# Minibinder replacements against a putative pyridoxamine 5'-phosphate oxidase domain

The target was the pyridoxamine 5'-phosphate oxidase putative domain-containing protein from a Rhodospirillaceae bacterium.

Target sequence: MPDSDQSVTPGAMSETQLMKFLARGEVCRVSCLDDDGWPYAAPVWHAYEDGGLYLVGREEARWAHYMSRNPQVFACIDTVVEPNKVLIKGLAEIIETPNIGGKWVPIARRMATRYLGPDGPTYLEPTMNDPRWLIFIRPESIKTWTGNFSRLQ

Starting binder: GLKIDINNVTPADAHAIENYYRKRYAEAKTKAAKRAVKVEEYKLQFPILVKQQVKHADKNGDGKISREEYEEIVARLKRAMAAQLLNDLEDDD

Predicted starting complex, target first:
């Protein structure tokens, strides 16, 4: 048996694996439908909490405006160089329209820590007076895969 | 210009950086100039954040983390910062 724990068994993620993967701060590629019905996609930060994805958007964010008019969304979170993915088909719920100091604030601070590290919230602090959307993607399905290439040797 | 030590950025420095680029952004007269200001801001912020993450990963303060640890920090920050920049630059008609 190998001494190093290759704890990742290839295949669908357990609940524990899913929570760990989504806490890593991998970029989410979210897609939605524009006003002409064409797919629109954007790379975004996410917070997986309460059984779905929170997104925090600048007031001007086109993807937030599109989601406010058509809630059908799809999110892909992967690792690019290792075969890990989370695919979420879901419906966007507008929790808050753009505001300052709302429920998005603590979520944005947690996002900043996940994506930028312990000093992330300090780097966000000067921007907290810019209005933000809070959007929650409620999953209708979640499909996952976890693995790595170390087992190919 | 900005008068900060990028090797020791304080909360006051973070506000100074934001204020400087917010002003530069507001003064820029074209979409292209506004985009250039955002790119410049992120190019300044990126090494600052790398240095801070390396400092947190260096638990004993000796300046030594593995090459693999350093490369992972850089790769994750590149992806995170690139996503934010691209959202700041999201094209409108």

All structures and binding effects here were computed, not measured, and may be mistaken.

## p.Val9Met/p.Leu49Ala/p.Gln53Val/p.Gln84Arg

In the starting binder, the initial baseline, loop residue Val9 grazed target Tyr123. On helix 2, Leu49 packed against target Leu116 and Tyr123, and Gln53 against Leu116 and Gly117. Gln84, on helix 3, rested on target Trp45.

The mutant scored far below the baseline, with no reliable binding pose. Trimming leucine to alanine may have removed useful hydrophobic packing, though any of the replacements could have contributed.

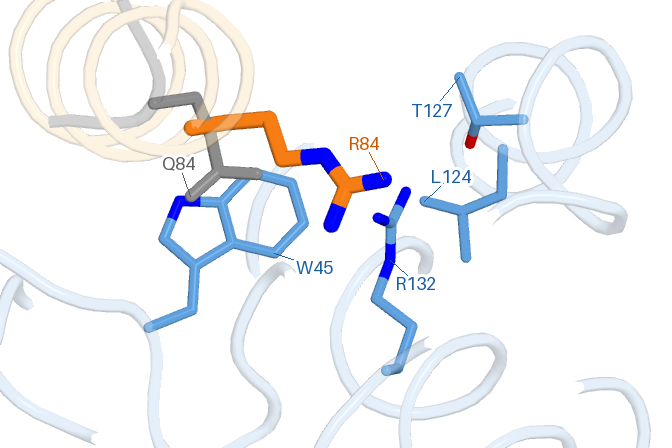
Binder p.Gln84Arg near target Trp45, Leu124, Thr127 and Arg132, with the old side chain gray, the new one orange and target residues blue. Dashes in these pictures mark polar contacts in a single prediction; the text follows the consensus of the predictions, so the two can differ.

## p.Ala83Leu/p.Glu90Gln

Both positions lay on binder helix 3. Ala83 sat against target Val27 and Pro43, while Glu90 packed on target Tyr40 and Arg62, hydrogen bonding to the tyrosine and the arginine's backbone.

The pair was predicted to destabilize the complex severely, and no convincing pose emerged. Leucine may have crowded the alanine's site, or neutral glutamine may have been a poor substitute for a carboxylate.

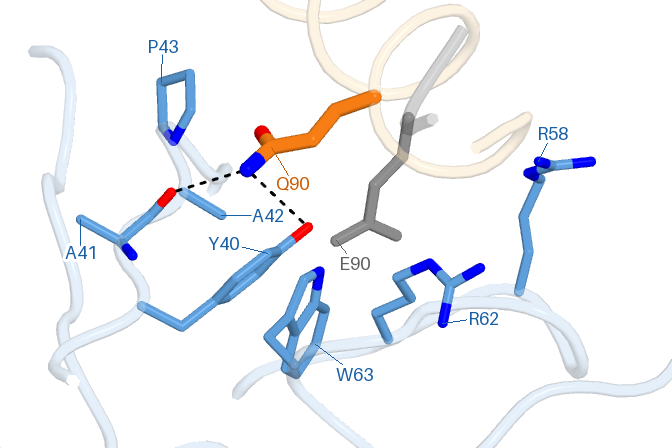
Binder p.Glu90Gln with target Tyr40, Arg58, Arg62 and Trp63.

## p.Glu18Phe/p.Leu49Ile/p.Leu86Ser/p.Asn87Ser

Binder Glu18, on helix 1, touched target Pro126 near the like-charged Asp130. Leu49 covered target Leu116 and Tyr123, and Leu86 met target Pro43. Asn87 hydrogen bonded to target Trp63, Arg58 and the Pro43 backbone.

The modelled interface deteriorated sharply. Phe18 reached target Pro126 and Thr127, but Ile49 and both serines made only glancing contact. Serine was probably too short to supply either leucine's packing or asparagine's hydrogen bonds.

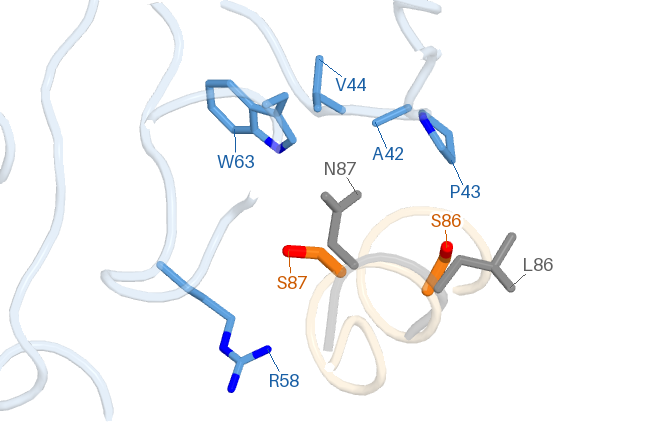
Binder p.Asn87Ser/p.Leu86Ser with target Pro43, Arg58 and Trp63.

## p.His15Phe/p.Asp91Ala

His15, on binder helix 1, packed against target Pro126. Asp91, late in helix 3, only brushed target Arg62.

This mutant was predicted to bind more tightly and became the baseline. Phe15 covered target Glu125 as well as Pro126, and Ala91 packed on target Glu60. Binder Arg76 gained a hydrogen bond to the target Arg24 backbone, while Glu90 lost its bond to the Arg62 backbone. A larger nonpolar ring plausibly suited the proline, and removing an acid beside Glu60 may have eased repulsion, but the two effects were not separated.

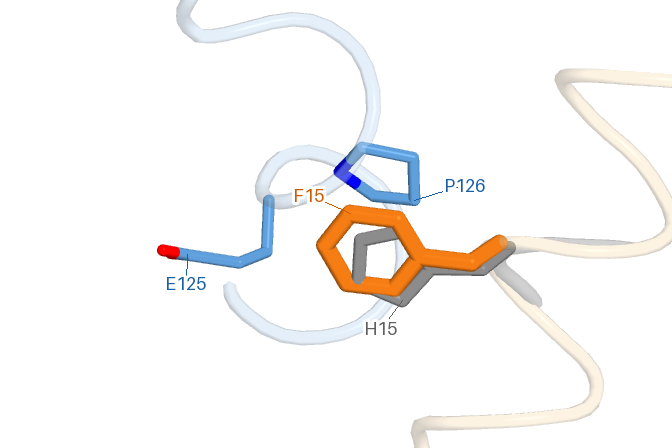
Binder p.His15Phe with target Glu125 and Pro126.

## p.Asp88Tyr/p.Glu90Thr

These helix 3 acids had different partners: Asp88 formed a salt bridge with target Arg58, and Glu90 hydrogen bonded to target Tyr40.

Predicted binding was far weaker, without a dependable pose. Removing negative charge beside target Arg58 and Arg62 was a likely cause, although tyrosine's bulk or threonine's short reach could also have mattered.

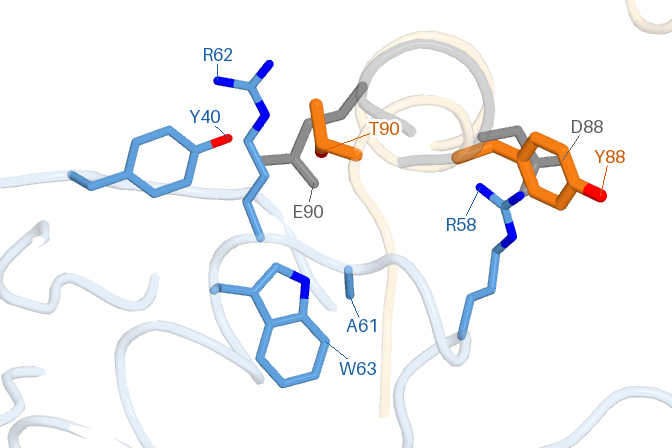
Binder p.Asp88Tyr/p.Glu90Thr overlaid on the baseline pose, with target Tyr40, Arg58 and Arg62.

## p.Tyr42Phe/p.Leu77Met/p.Asn87Lys/p.Glu90Asp

Binder Tyr42, on helix 2, skimmed target Tyr123, and Leu77, on helix 3, packed on target Leu116. Asn87 bonded to target Trp63 and the Pro43 backbone, and Glu90 to target Tyr40.

The result scored far below the baseline and could not be placed with confidence. Long, charged lysine seemed ill suited to asparagine's hydrogen bonds. Aspartate kept the charge at 90 but may have lacked the reach.

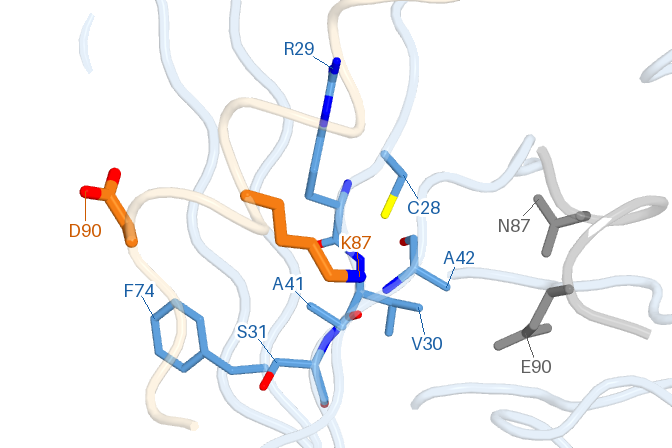
Binder p.Glu90Asp/p.Asn87Lys overlaid on the baseline pose, with target Arg29, Ala41, Ala42 and Phe74.

## p.His56Arg/p.Gln84Ala

His56, on binder helix 2, packed on target Pro118 and hydrogen bonded to Asp119. Gln84 lay against target Trp45.

Predicted binding was essentially unchanged, so the baseline stayed. Arg56 formed a salt bridge with target Asp119, and Ala84 still touched Trp45. Both positions appeared to have some latitude, unless a gain at one masked a loss at the other.

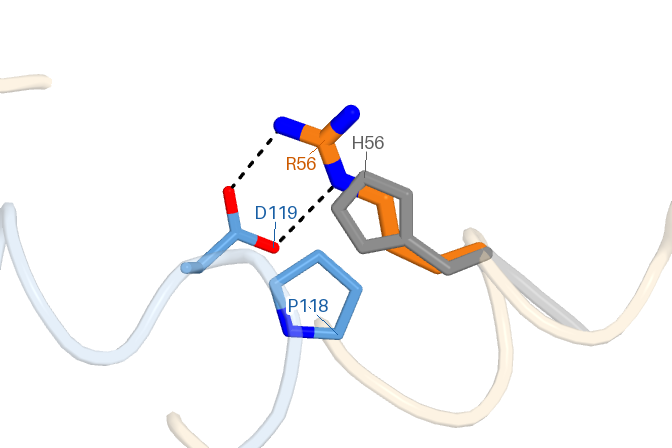
Binder p.His56Arg with target Pro118 and Asp119.

## p.Arg76Gln/p.Ala80Pro/p.Ala83Val/p.Asp93Tyr

Along binder helix 3, Arg76 bonded to the target Arg24 backbone, Ala80 nestled against target Trp45 and Tyr115, and Ala83 against Val27 and Pro43. The backbone of terminal Asp93 bonded to target Arg62.

Together these were predicted to destabilize the complex greatly. Gln76 and Tyr93 lost those hydrogen bonds, and binder Arg79 lost its salt bridge to target Glu26. Pro80 kept the alanine's contacts and Val83 added target Val44 and Trp45, but proline and valine are poorer helix formers and may have strained this closely packed segment.

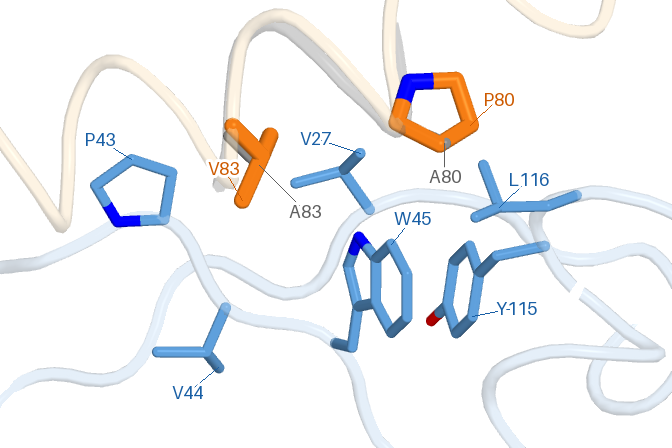
Binder p.Ala80Pro/p.Ala83Val with target Val27, Pro43, Trp45 and Tyr115.

## p.Leu77Lys/p.Arg79Tyr/p.Glu90Gln/p.Ala91Met

On binder helix 3, Leu77 packed on target Leu116, Arg79 paired with target Glu26, Glu90 bonded to target Tyr40, and Ala91 touched target Glu60.

The mutant fell far below the baseline in the scoring, with no credible pose. It put a charge against a hydrophobic partner, removed a salt-bridging arginine and again altered Glu90, leaving several plausible causes.

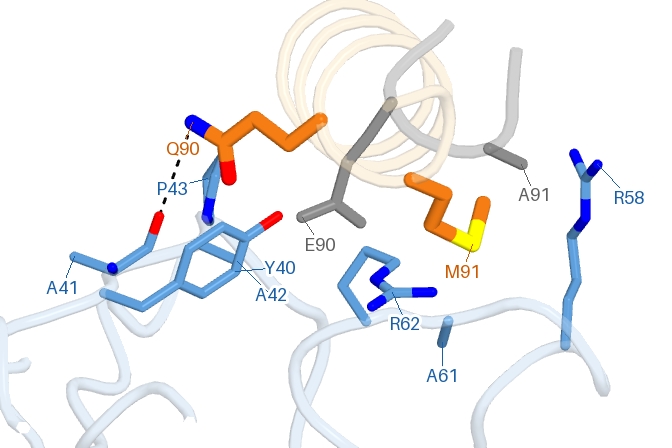
Binder p.Glu90Gln/p.Ala91Met with target Tyr40, Arg58 and Arg62.

## p.Glu18Gln/p.Gln52Gly

Binder Glu18 packed on target Pro126 and Thr127, close to Asp130. Gln52, on helix 2, leaned on target Asp119.

The modelled interface deteriorated. Gln18 gained a hydrogen bond to the target Tyr123 backbone, but Gly52 scarcely reached the target, and binder His56 lost its bond to Asp119. Glycine may have loosened the helix, outweighing any relief of charge repulsion.

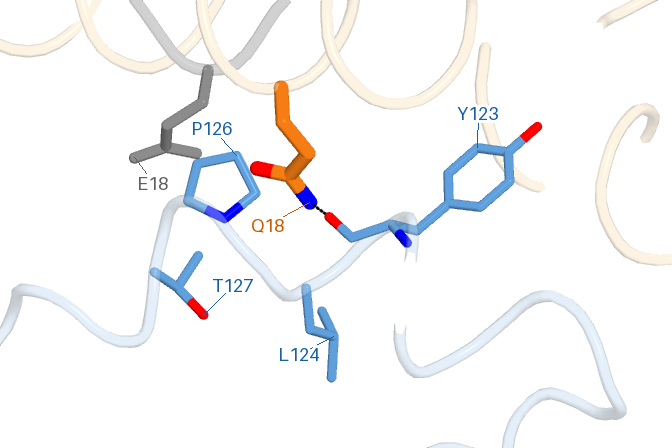
Binder p.Glu18Gln with target Tyr123, Pro126 and Thr127.

## p.Glu18Val/p.Gln52Phe

Here the same binder residues, Glu18 on target Pro126 and Thr127 and Gln52 on target Asp119, became hydrophobic.

The model predicted weaker binding. Val18 packed on target Tyr123 and Pro126, and Phe52 kept contact with Asp119. As in the previous mutant, binder His56 lost its hydrogen bond and Asp88 its packing on target Arg58. The shared losses hinted at a shifted pose, perhaps from replacing Glu18.

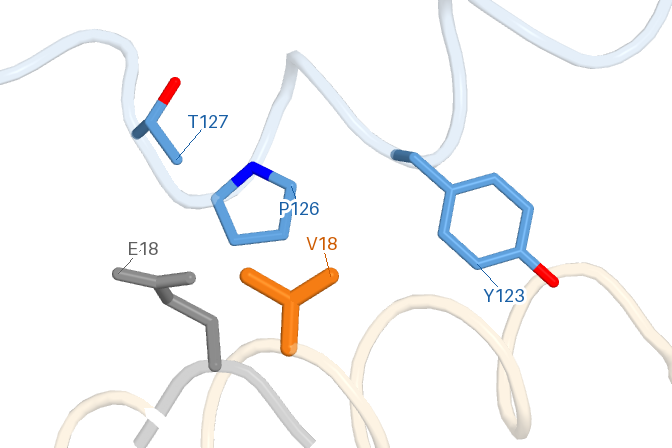
Binder p.Glu18Val with target Tyr123, Pro126 and Thr127.

## p.Glu18Asp/p.Gln53His/p.Leu77Tyr/p.Arg79Leu

Binder Glu18 lay on target Pro126 and Thr127, and Gln53 hydrogen bonded to the target Leu116 backbone. Leu77 packed on that same leucine, while Arg79 formed the salt bridge to target Glu26.

A large drop in predicted binding followed. Asp18 kept only Pro126, His53 moved to target Pro118, and Tyr77 stayed on Leu116. Leu79 could not pair with Glu26, which probably accounted for part of the loss.

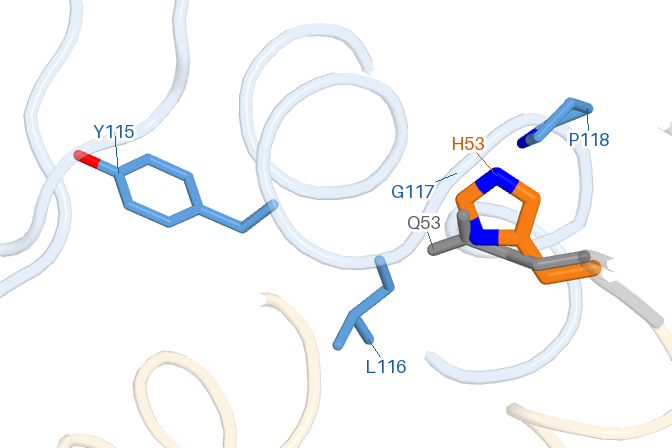
Binder p.Gln53His with target Leu116, Gly117 and Pro118.

## p.Ala14Ser/p.Glu18Gln/p.His56Asp/p.Ala83Trp

Ala14, on binder helix 1, lightly touched target Thr122 and Pro126, and Glu18 packed on Pro126 and Thr127. His56 bonded to target Asp119, and Ala83 fitted against target Val27 and Pro43.

This combination scored far below the baseline and yielded no trustworthy pose. Aspartate at 56 would be expected to repel target Asp119, and tryptophan was probably much too large for position 83.

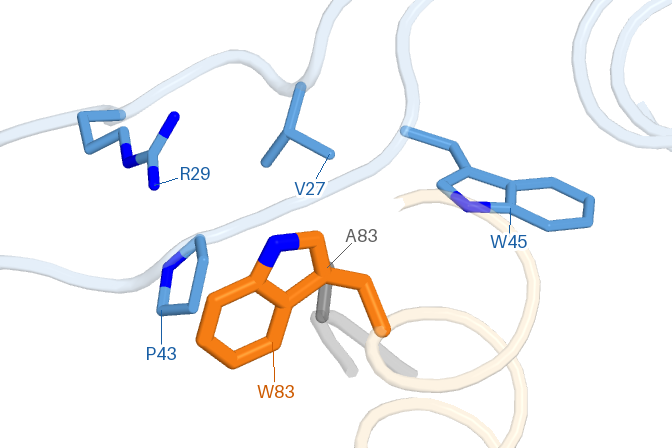
Binder p.Ala83Trp with target Val27, Arg29, Pro43 and Trp45.

## p.Ala14Met/p.Glu41Lys/p.Gln45Asn/p.Gln53Arg

Binder Ala14 grazed target Thr122 and Pro126. On helix 2, Glu41 had no consistent partner, Gln45 packed on target Tyr123, and Gln53 bonded to the target Leu116 backbone.

The modelled interface improved, making this the baseline. Met14 and Asn45 both packed on target Tyr123, while Lys41 had no stable contact and Arg53 only skimmed the surface. Binder Tyr42 gained a hydrogen bond to target Arg58, Met81 packed on target Leu116, and Glu90 recovered its bond to the target Arg62 backbone. Methionine's reach to the aromatic ring may have helped, though no replacement was tested alone.

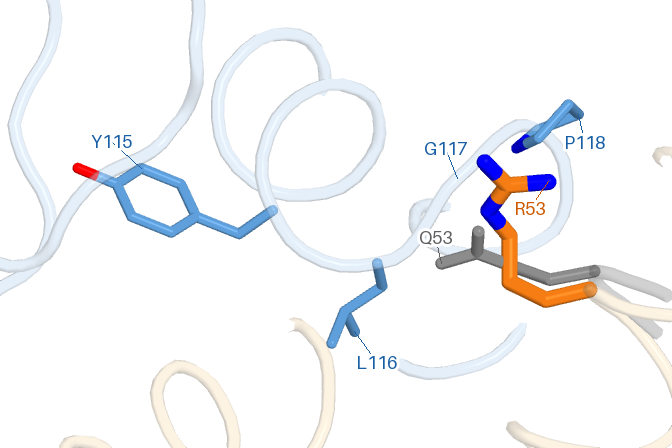
Binder p.Gln53Arg with target Leu116, Gly117 and Pro118.

## p.Leu49Met/p.Gln52Met

Binder Leu49 packed on target Leu116 and Tyr123, and Gln52 on target Asp119.

The mutant scored about level with the baseline and was not kept. Met49 retained both partners and added Asp119, which Met52 also touched, but binder Tyr42 and Glu90 lost their bonds to target Arg58 and Arg62. Flexible methionine apparently filled both sites adequately.

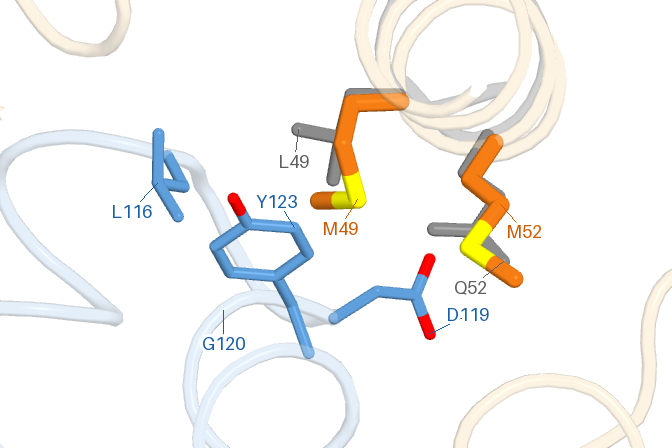
Binder p.Leu49Met/p.Gln52Met with target Leu116, Asp119 and Tyr123.

## The resulting design and the target's preferences

The best design carried p.Ala14Met/p.His15Phe/p.Glu41Lys/p.Gln45Asn/p.Gln53Arg/p.Asp91Ala. It scored far above the start and had a confidently predicted interface.

Final binder: GLKIDINNVTPADMFAIENYYRKRYAEAKTKAAKRAVKVEKYKLNFPILVKQRVKHADKNGDGKISREEYEEIVARLKRAMAAQLLNDLEADD

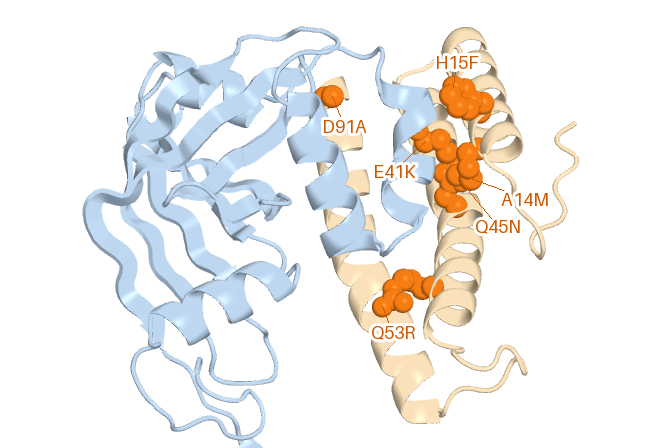
The final complex, with the target pale blue, the binder pale orange and side chains differing from the start as orange spheres.

Because replacements always came in groups, preferences at single positions remained inferences. The predictions favored hydrophobic cover for target Leu116, Tyr123 and Pro126, from binder Met14, Phe15, Leu77, Met81 and leucine or methionine at 49. They also favored alanine at binder 80 and 83, where helix 3 lay close to target Val27, Pro43 and Trp45, and Leu86 on Pro43.

Among polar contacts, the models favored binder Arg22 and Arg79 opposite target Asp130 and Glu26, Asp88 opposite target Arg58, and histidine or arginine at 56 beside target Asp119. Binder Asn87 appeared well matched to target Trp63 and the Pro43 backbone, and Glu90 to target Tyr40 and Arg62.

Every mutant that altered binder Glu18, Leu77, Arg79, Ala83, Asn87 or Glu90 scored below its baseline, so the predictions favored leaving those alone. They also argued against bulk at 83, proline within helix 3, glycine at 52 and an acid facing target Asp119.